Scientist: The target is protein N-terminal glutamine amidohydrolase from a Planctomycetota bacterium: MTARHGFDYQPFYCEENVWRWCQHPRVRGEEILVAVIANALGMVRCRQQRASGAQPFVDWDYHVVGFARWAGGWSAWDFDSAFGLPASALEYLSGTFSADDAPELRPTFRVMSGALYVRALKSDRSHMRHRDGRWLQEPPEWAAPDAGSHTLEDLIDMERSDPGEVVDLRRLRERLADPPA

The starting binder is a nanobody, numbered sequentially along its chain: QVQLVESGGGSVQAGGSLRLSCAASGSTYSIYTMAWFRQAPGKGREGVAVIGFRTAYVDAVKGRFTISQDNAKNTLYLQMNSLKPEDTAMYYCAARVEYSGGLSGMRPSNYQYWGQGTQVTVSS

A model of the two together, with the target as the first chain:
């Protein structure tokens, strides 16, 4: 069991880290959004990622990030980001993604409320097993989110119209721009 | 300890079809994901199709190529239909036994085992 800033954390289980984050007592009462991040090739280029090692980026097959609205604006909760936890949402997006990346490396986002994400994520963790049943990465100590079904691939498939809304970076930035000034 | 051997490459005219095969041997139960990559002259090696947690294709081949596998025979296939001259490349089979929490299945550096390649040439 590991924790980051008082939140449960398991390396390489981003969808579950955010699933736990949505339900944390300090978060569940707030206005929050969850973004599942993917693209057609499973090659989303993300900068400022702790997993990059010596490289300036990581190419993720998929990633999951929370956003919470505080007084004065949106914050980003990327448990694998080098920006800090949380970061300003717009600074996070500008530092993580680039419009100058080749089209096949650019993100698409499935955006939904925290409540919808908690209901929609089903994972029996089968995607984290070798063919012989050994774990690819140590699973979280907490119970799998509804081990009776597995919907993670559906959330990642940006050609599906539900749940939530599928948007590009520009539209997400618009959604998260704080109107107060 | 995985060995991969491709076959099925060759020359065809545009509009034709080929079926590539990749025979896997050794510790095949440890394979998590398999993929086809290709490399055209003067270009980098690029992903074509991946099969594992999810099946995905580059846009250039979507609807024309189909990746599949037969686990009983430890064989990966790439059915290539409606071939175009731009599909001309050396095609490589690759196997991934390490998975780092969502790291891309289309980056060559995430694959530990590779075949020698099979040439596909598509003429006008």

Colleague: Every structure and outcome here is computed, not measured.

Scientist: What does Y32F, in the binder's CDR1, do to target engagement?

Colleague: Probably nothing, by the prediction, so Tyr32 stays. Either ring packs against the target's Leu136, which suggests that this contact has little use for the hydroxyl.

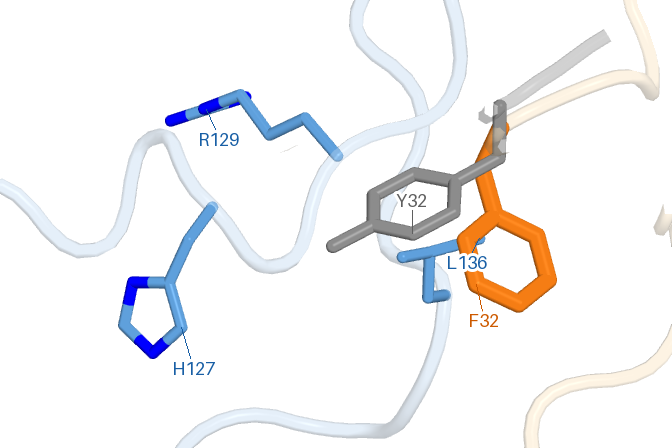
Y32F near the target's His127, Arg129 and Leu136, with the old side chain gray, the new one orange and target residues blue. Throughout, dashed lines are the polar contacts of just the one model drawn; the text goes by what most predictions agree on, which may be fewer bonds.

Scientist: Does binding go down after Y29S+L103R?

Colleague: No, it is predicted to rise sharply, making this the best design so far. In CDR1, Ser29 keeps the tyrosine's backbone hydrogen bonds to the target's Arg131 and Asp132 and now nestles against Asp132. The binder's Ile31 also gains a backbone bond to Arg131. In CDR3, Arg103 lies against the target's Trp60 as leucine did, while its polar tip adds a hydrogen bond to the backbone of Ala51. Either swap could account for the gain.

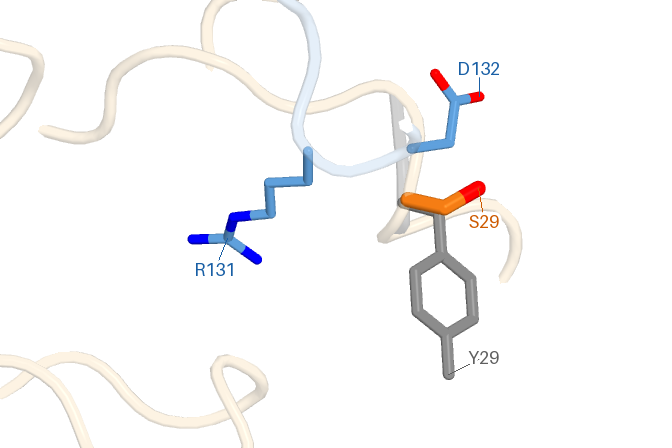
Y29S beside the target's Arg131 and Asp132.

Scientist: Is binding lower or higher after Y99G+R107V, both in CDR3?

Colleague: Lower in the model, so neither is kept. The binder's Tyr99 rests against the target's Phe12, Met128, Leu136 and Gln137, whereas glycine makes only a backbone hydrogen bond to Gln137. Val107 keeps the arginine's contact with the target's Met43 but gives up the salt bridge to Asp59. Removing a large ring from a mostly hydrophobic patch is a plausible cost, though the swaps aren't separated.

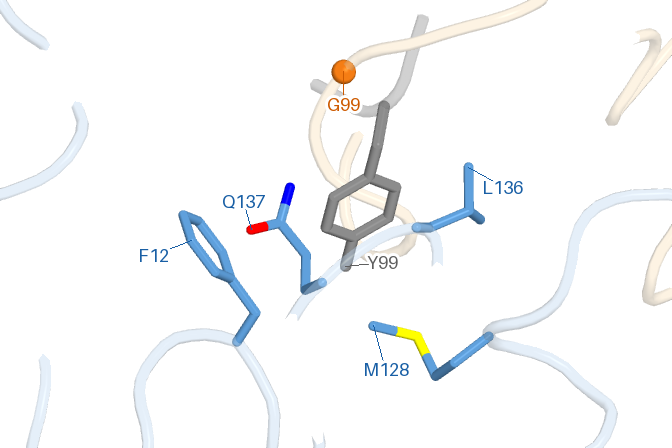
Y99G with the target's Phe12, Met128, Leu136 and Gln137.

Scientist: Would A56I make the binder better?

Colleague: Probably, yes. Predicted binding improves, and this becomes the best design so far. In CDR2, Ala56 only grazes the target's Ala40 and Leu41. Isoleucine reaches far enough to pack against Leu41, and burying that extra hydrophobic surface likely explains the gain.

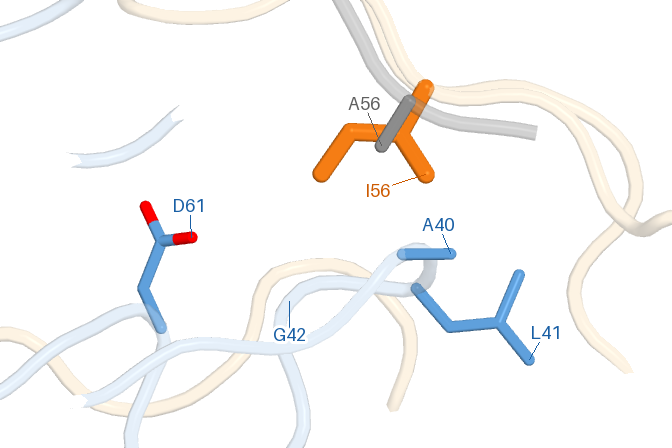
A56I near the target's Ala40, Leu41, Gly42 and Asp61.

Scientist: Suppose Y32F+F53E were introduced. What would happen?

Colleague: Binding is predicted to weaken greatly, and both are dropped. The complex can't be modelled with confidence, so the new contacts are unknown. Phe53, in CDR2, sits among the target's Tyr62, His127, Leu152, Glu153 and Ile156. Since Y32F alone looked neutral earlier, suspicion falls on glutamate, which would put a negative charge in a largely hydrophobic site beside Glu153.

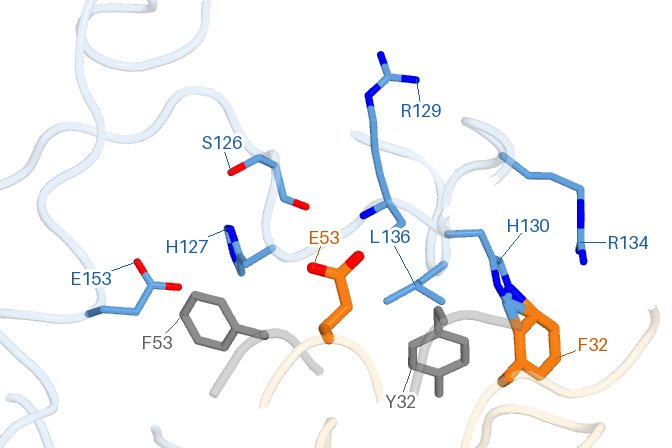
Y32F+F53E with target residues including His127, Arg129, Leu136 and Glu153.

Scientist: Is S29R+F53S worth pursuing?

Colleague: Not for binding, which is predicted to be about the same, so the best design so far stands. Arg29 lies against the target's Asp132 as serine does, with backbone bonds to Arg131 and Asp132. Ser53 retains only His127 of the ring's target partners. Meanwhile, the binder's Ser30 gains a hydrogen bond to the target's Arg134, and its Arg54 meets Glu153. These gains may offset the lost packing, or the ring may matter less than its contacts suggest.

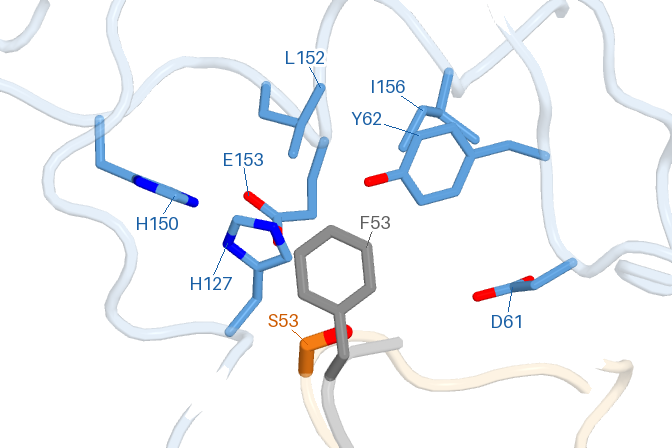
F53S with target residues including Tyr62, His127, Leu152, Glu153 and Ile156.

Scientist: What should I expect from S104R+R107N?

Colleague: Much weaker predicted engagement, so the pair is set aside. In CDR3, Ser104 hydrogen-bonds to the backbones of the target's Gly42 and Asp59 and packs against Met43 and Asp59. Arginine trades all that for a salt bridge to Asp61. Asn107 reduces its own salt bridge with Asp59 to a hydrogen bond, and the binder's Arg103 loses hold of the target's Ala51 and Trp60. My inference is that a long side chain at 104 dislodges a loop that serine holds snugly.

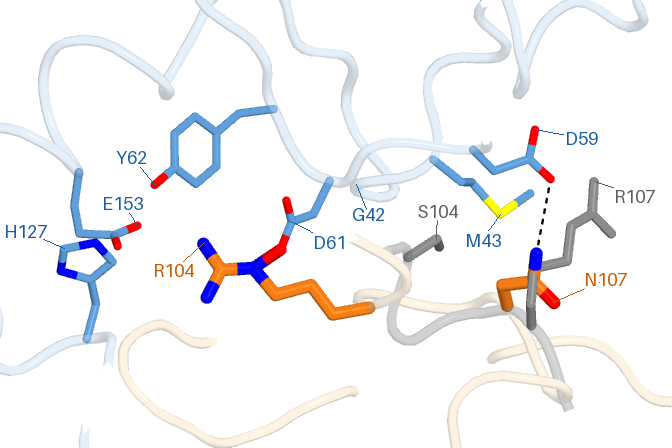
S104R+R107N with target residues including Gly42, Met43, Asp59 and Asp61.

Scientist: Does binding drop with Y32N+F53W?

Colleague: Yes, it is predicted to drop, and neither carries forward. Asn32 still touches the target's Leu136, and Trp53 meets the same residues as phenylalanine. Elsewhere, despite some new contacts, the binder's Arg54 loses its salt bridge and hydrogen bond to the target's Asp61, and Arg103 trades a bond to Ala51's backbone for one to Phe12's. The larger ring may displace its neighbour Arg54, but Asn32 could contribute too.

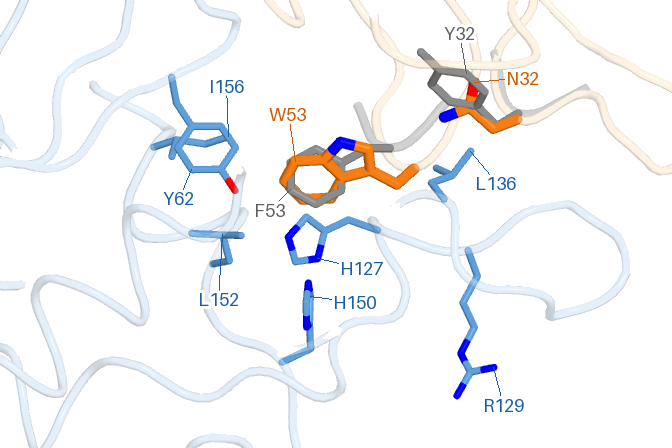
Y32N+F53W with target residues including Tyr62, His127, Leu136, Leu152 and Ile156.

Scientist: Does S30T+G101S leave binding higher or lower?

Colleague: Lower, as modelled, so both are discarded. In CDR1, Ser30 makes a backbone hydrogen bond to the target's His130, which threonine loses. In CDR3, Gly101 just brushes the target's Phe12 and Trp60, while serine packs against Leu136 instead. Both additions are small, so these loops may have little room for adjustment.

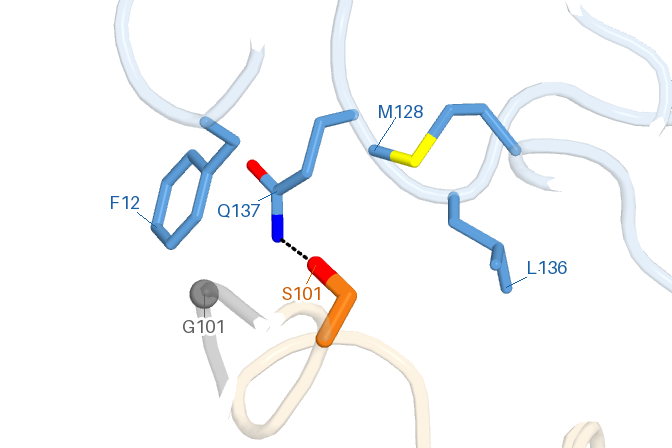
G101S with the target's Phe12, Met128, Leu136 and Gln137.

Scientist: Would R107I improve the binder?

Colleague: Probably not. Predicted binding looks unchanged, and arginine stays for now. Arg107 forms a salt bridge with the target's Asp59 but also sits near the target's positively charged Arg45. Isoleucine has neither interaction and scarcely reaches Asp59, while the binder's Ser30 gains a bond to the target's Arg134. The attraction and repulsion may roughly cancel, leaving that salt bridge worth little overall.

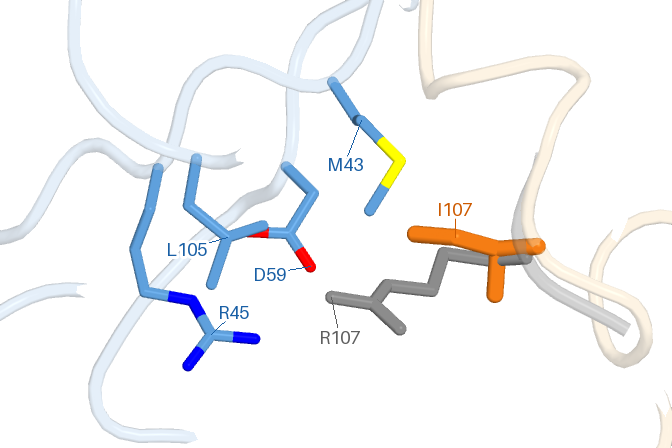
R107I with the target's Met43, Arg45, Asp59 and Leu105.

Scientist: What would happen with Y99F+G101D?

Colleague: Binding would be expected to weaken badly, so neither is adopted. Phe99 keeps the target's Leu136 and Gln137 but loses Phe12 and Met128. Asp101 presses against the target's Phe12 and Trp60, and the binder's Arg103 comes away from Trp60. A carboxylate against aromatic rings probably sheds water without finding a good partner, although the missing tyrosine hydroxyl may also count.

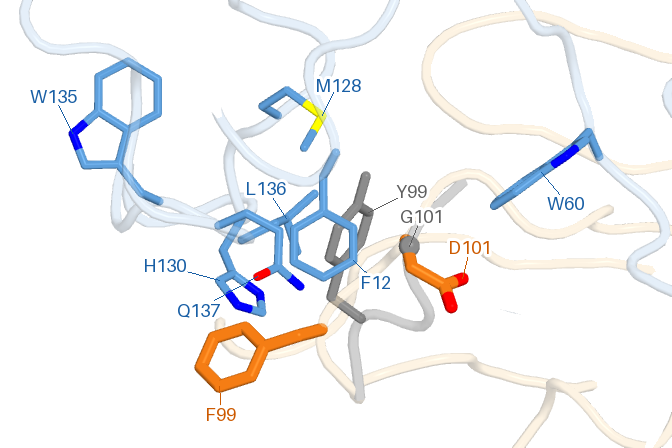
Y99F+G101D with target residues including Phe12, Trp60, Met128, Leu136 and Gln137.

Scientist: Is G101F worth pursuing?

Colleague: No, it is predicted to bind worse, and glycine stays. The new ring packs against the target's Phe12, but the binder's Tyr99 loses contact with the target's Met128. With the polar, charged and aromatic replacements all in poorer designs, this position probably needs glycine's small size or backbone freedom. Only this step tests it alone.

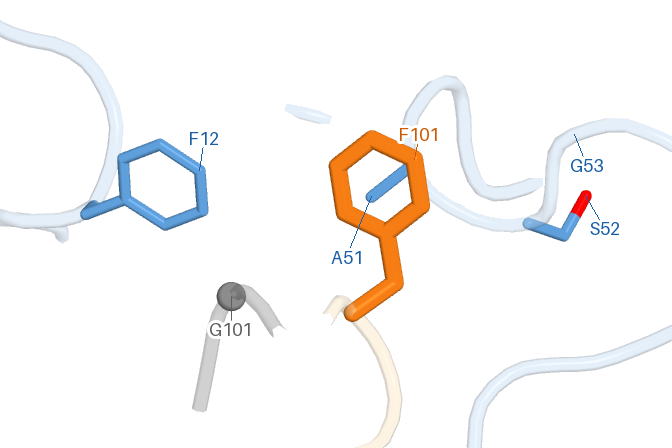
G101F near the target's Phe12, Ala51, Ser52 and Gly53, with the old binder overlaid on the new pose.

Scientist: How does G105A+R107N affect engagement?

Colleague: It is predicted to strengthen, giving a new best design so far. The contacts don't really explain why. Ala105, like glycine, only skims the target's Gly42. Asn107 just brushes the target's Met43, shedding both the Asp59 salt bridge and the repulsion from Arg45, and the binder's Ser104 and Met106 lose some packing. Alanine might steady CDR3, but neither swap can take the credit alone. The result does suggest that Arg104 was the main problem in the earlier pair containing R107N.

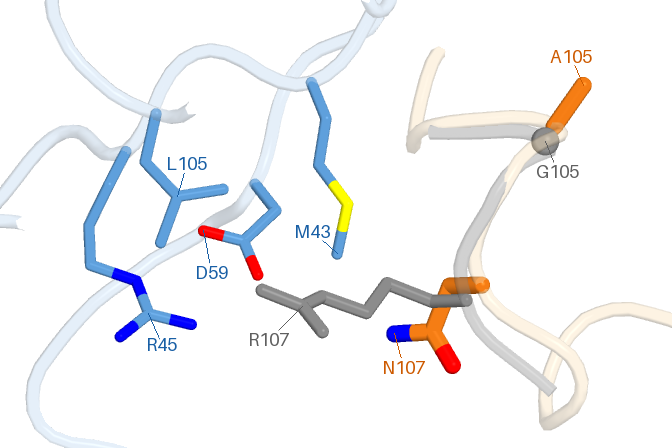
G105A+R107N with the target's Met43, Arg45, Asp59 and Leu105.

Scientist: Does binding go down after R54K+I56L, both in CDR2?

Colleague: Yes, steeply in the prediction, so both are left behind. The binder's Arg54 forms a salt bridge with the target's Asp61, hydrogen-bonds to its backbone and packs against Ile156. Lysine loses all of this and lies loosely near the target's Glu153 and Asp157. Leu56 keeps the target's Leu41 and adds Gly42, while CDR1 loses backbone bonds to Arg131. Lysine is the likelier cause, as it retains the charge but lacks arginine's reach and forked hydrogen-bonding tip.

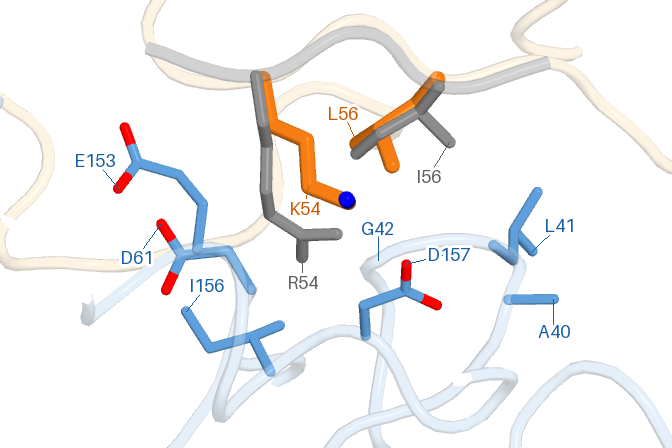
R54K+I56L with target residues including Leu41, Gly42, Asp61, Glu153, Ile156 and Asp157.

Scientist: Is binding lower or higher after R54Y?

Colleague: Far lower, by the prediction, so arginine stays. Tyrosine still packs against the target's Ile156 but makes neither bond to Asp61, and the binder's Phe53 shifts from the target's Ile156 toward His150. This single swap supports the idea that Arg54's grip on Asp61 anchors CDR2.

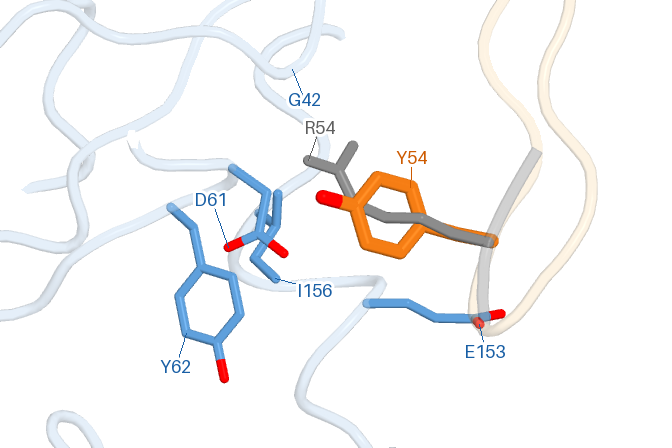
R54Y with the target's Gly42, Asp61, Tyr62, Glu153 and Ile156.

Scientist: Which design comes out best overall?

Colleague: The one carrying Y29S+A56I+L103R+G105A+R107N. It is predicted to bind far better than the starting nanobody, with a confidently modelled interface.

Its sequence is: QVQLVESGGGSVQAGGSLRLSCAASGSTSSIYTMAWFRQAPGKGREGVAVIGFRTIYVDAVKGRFTISQDNAKNTLYLQMNSLKPEDTAMYYCAARVEYSGGRSAMNPSNYQYWGQGTQVTVSS

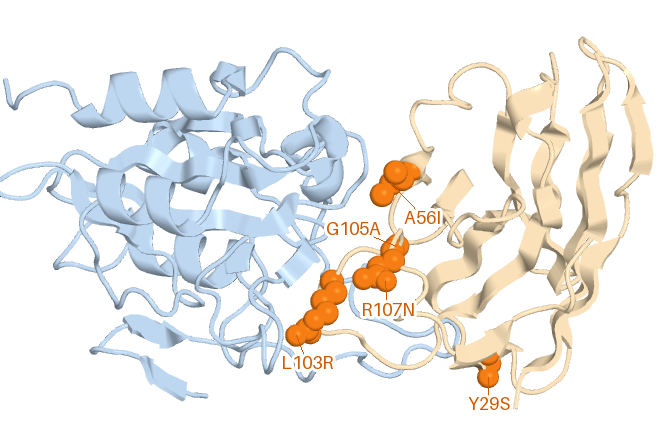
The final complex, with the target pale blue, the binder pale orange and the side chains that differ from the start as orange spheres.

Scientist: So what does this target want from a binder?

Colleague: In CDR2, the predictions favor arginine at 54 to grip the target's Asp61, and a larger hydrophobic residue such as isoleucine at 56 to cover Leu41. Phenylalanine suits 53, although serine is tolerated alongside S29R.

In CDR3, they favor Tyr99 on the target's Phe12, Met128 and Leu136 patch, glycine at 101, and a small hydrogen-bonding serine at 104 against Gly42 and Asp59. Arg103, Ala105 and Asn107 belong to the best design, but each arrives in a pair. Position 107 doesn't appear to need its salt bridge.

CDR1 holds the target's His130 to Asp132 stretch largely through backbone hydrogen bonds, with serine at 29 and 30 in the best design, while either tyrosine or phenylalanine serves at 32.

The predictions argue against replacing Arg54 or adding a side chain at 101. With less certainty, since these swaps come in pairs, they also discourage a negative charge or a larger ring at 53, replacing Tyr99, and a bulky residue at 104.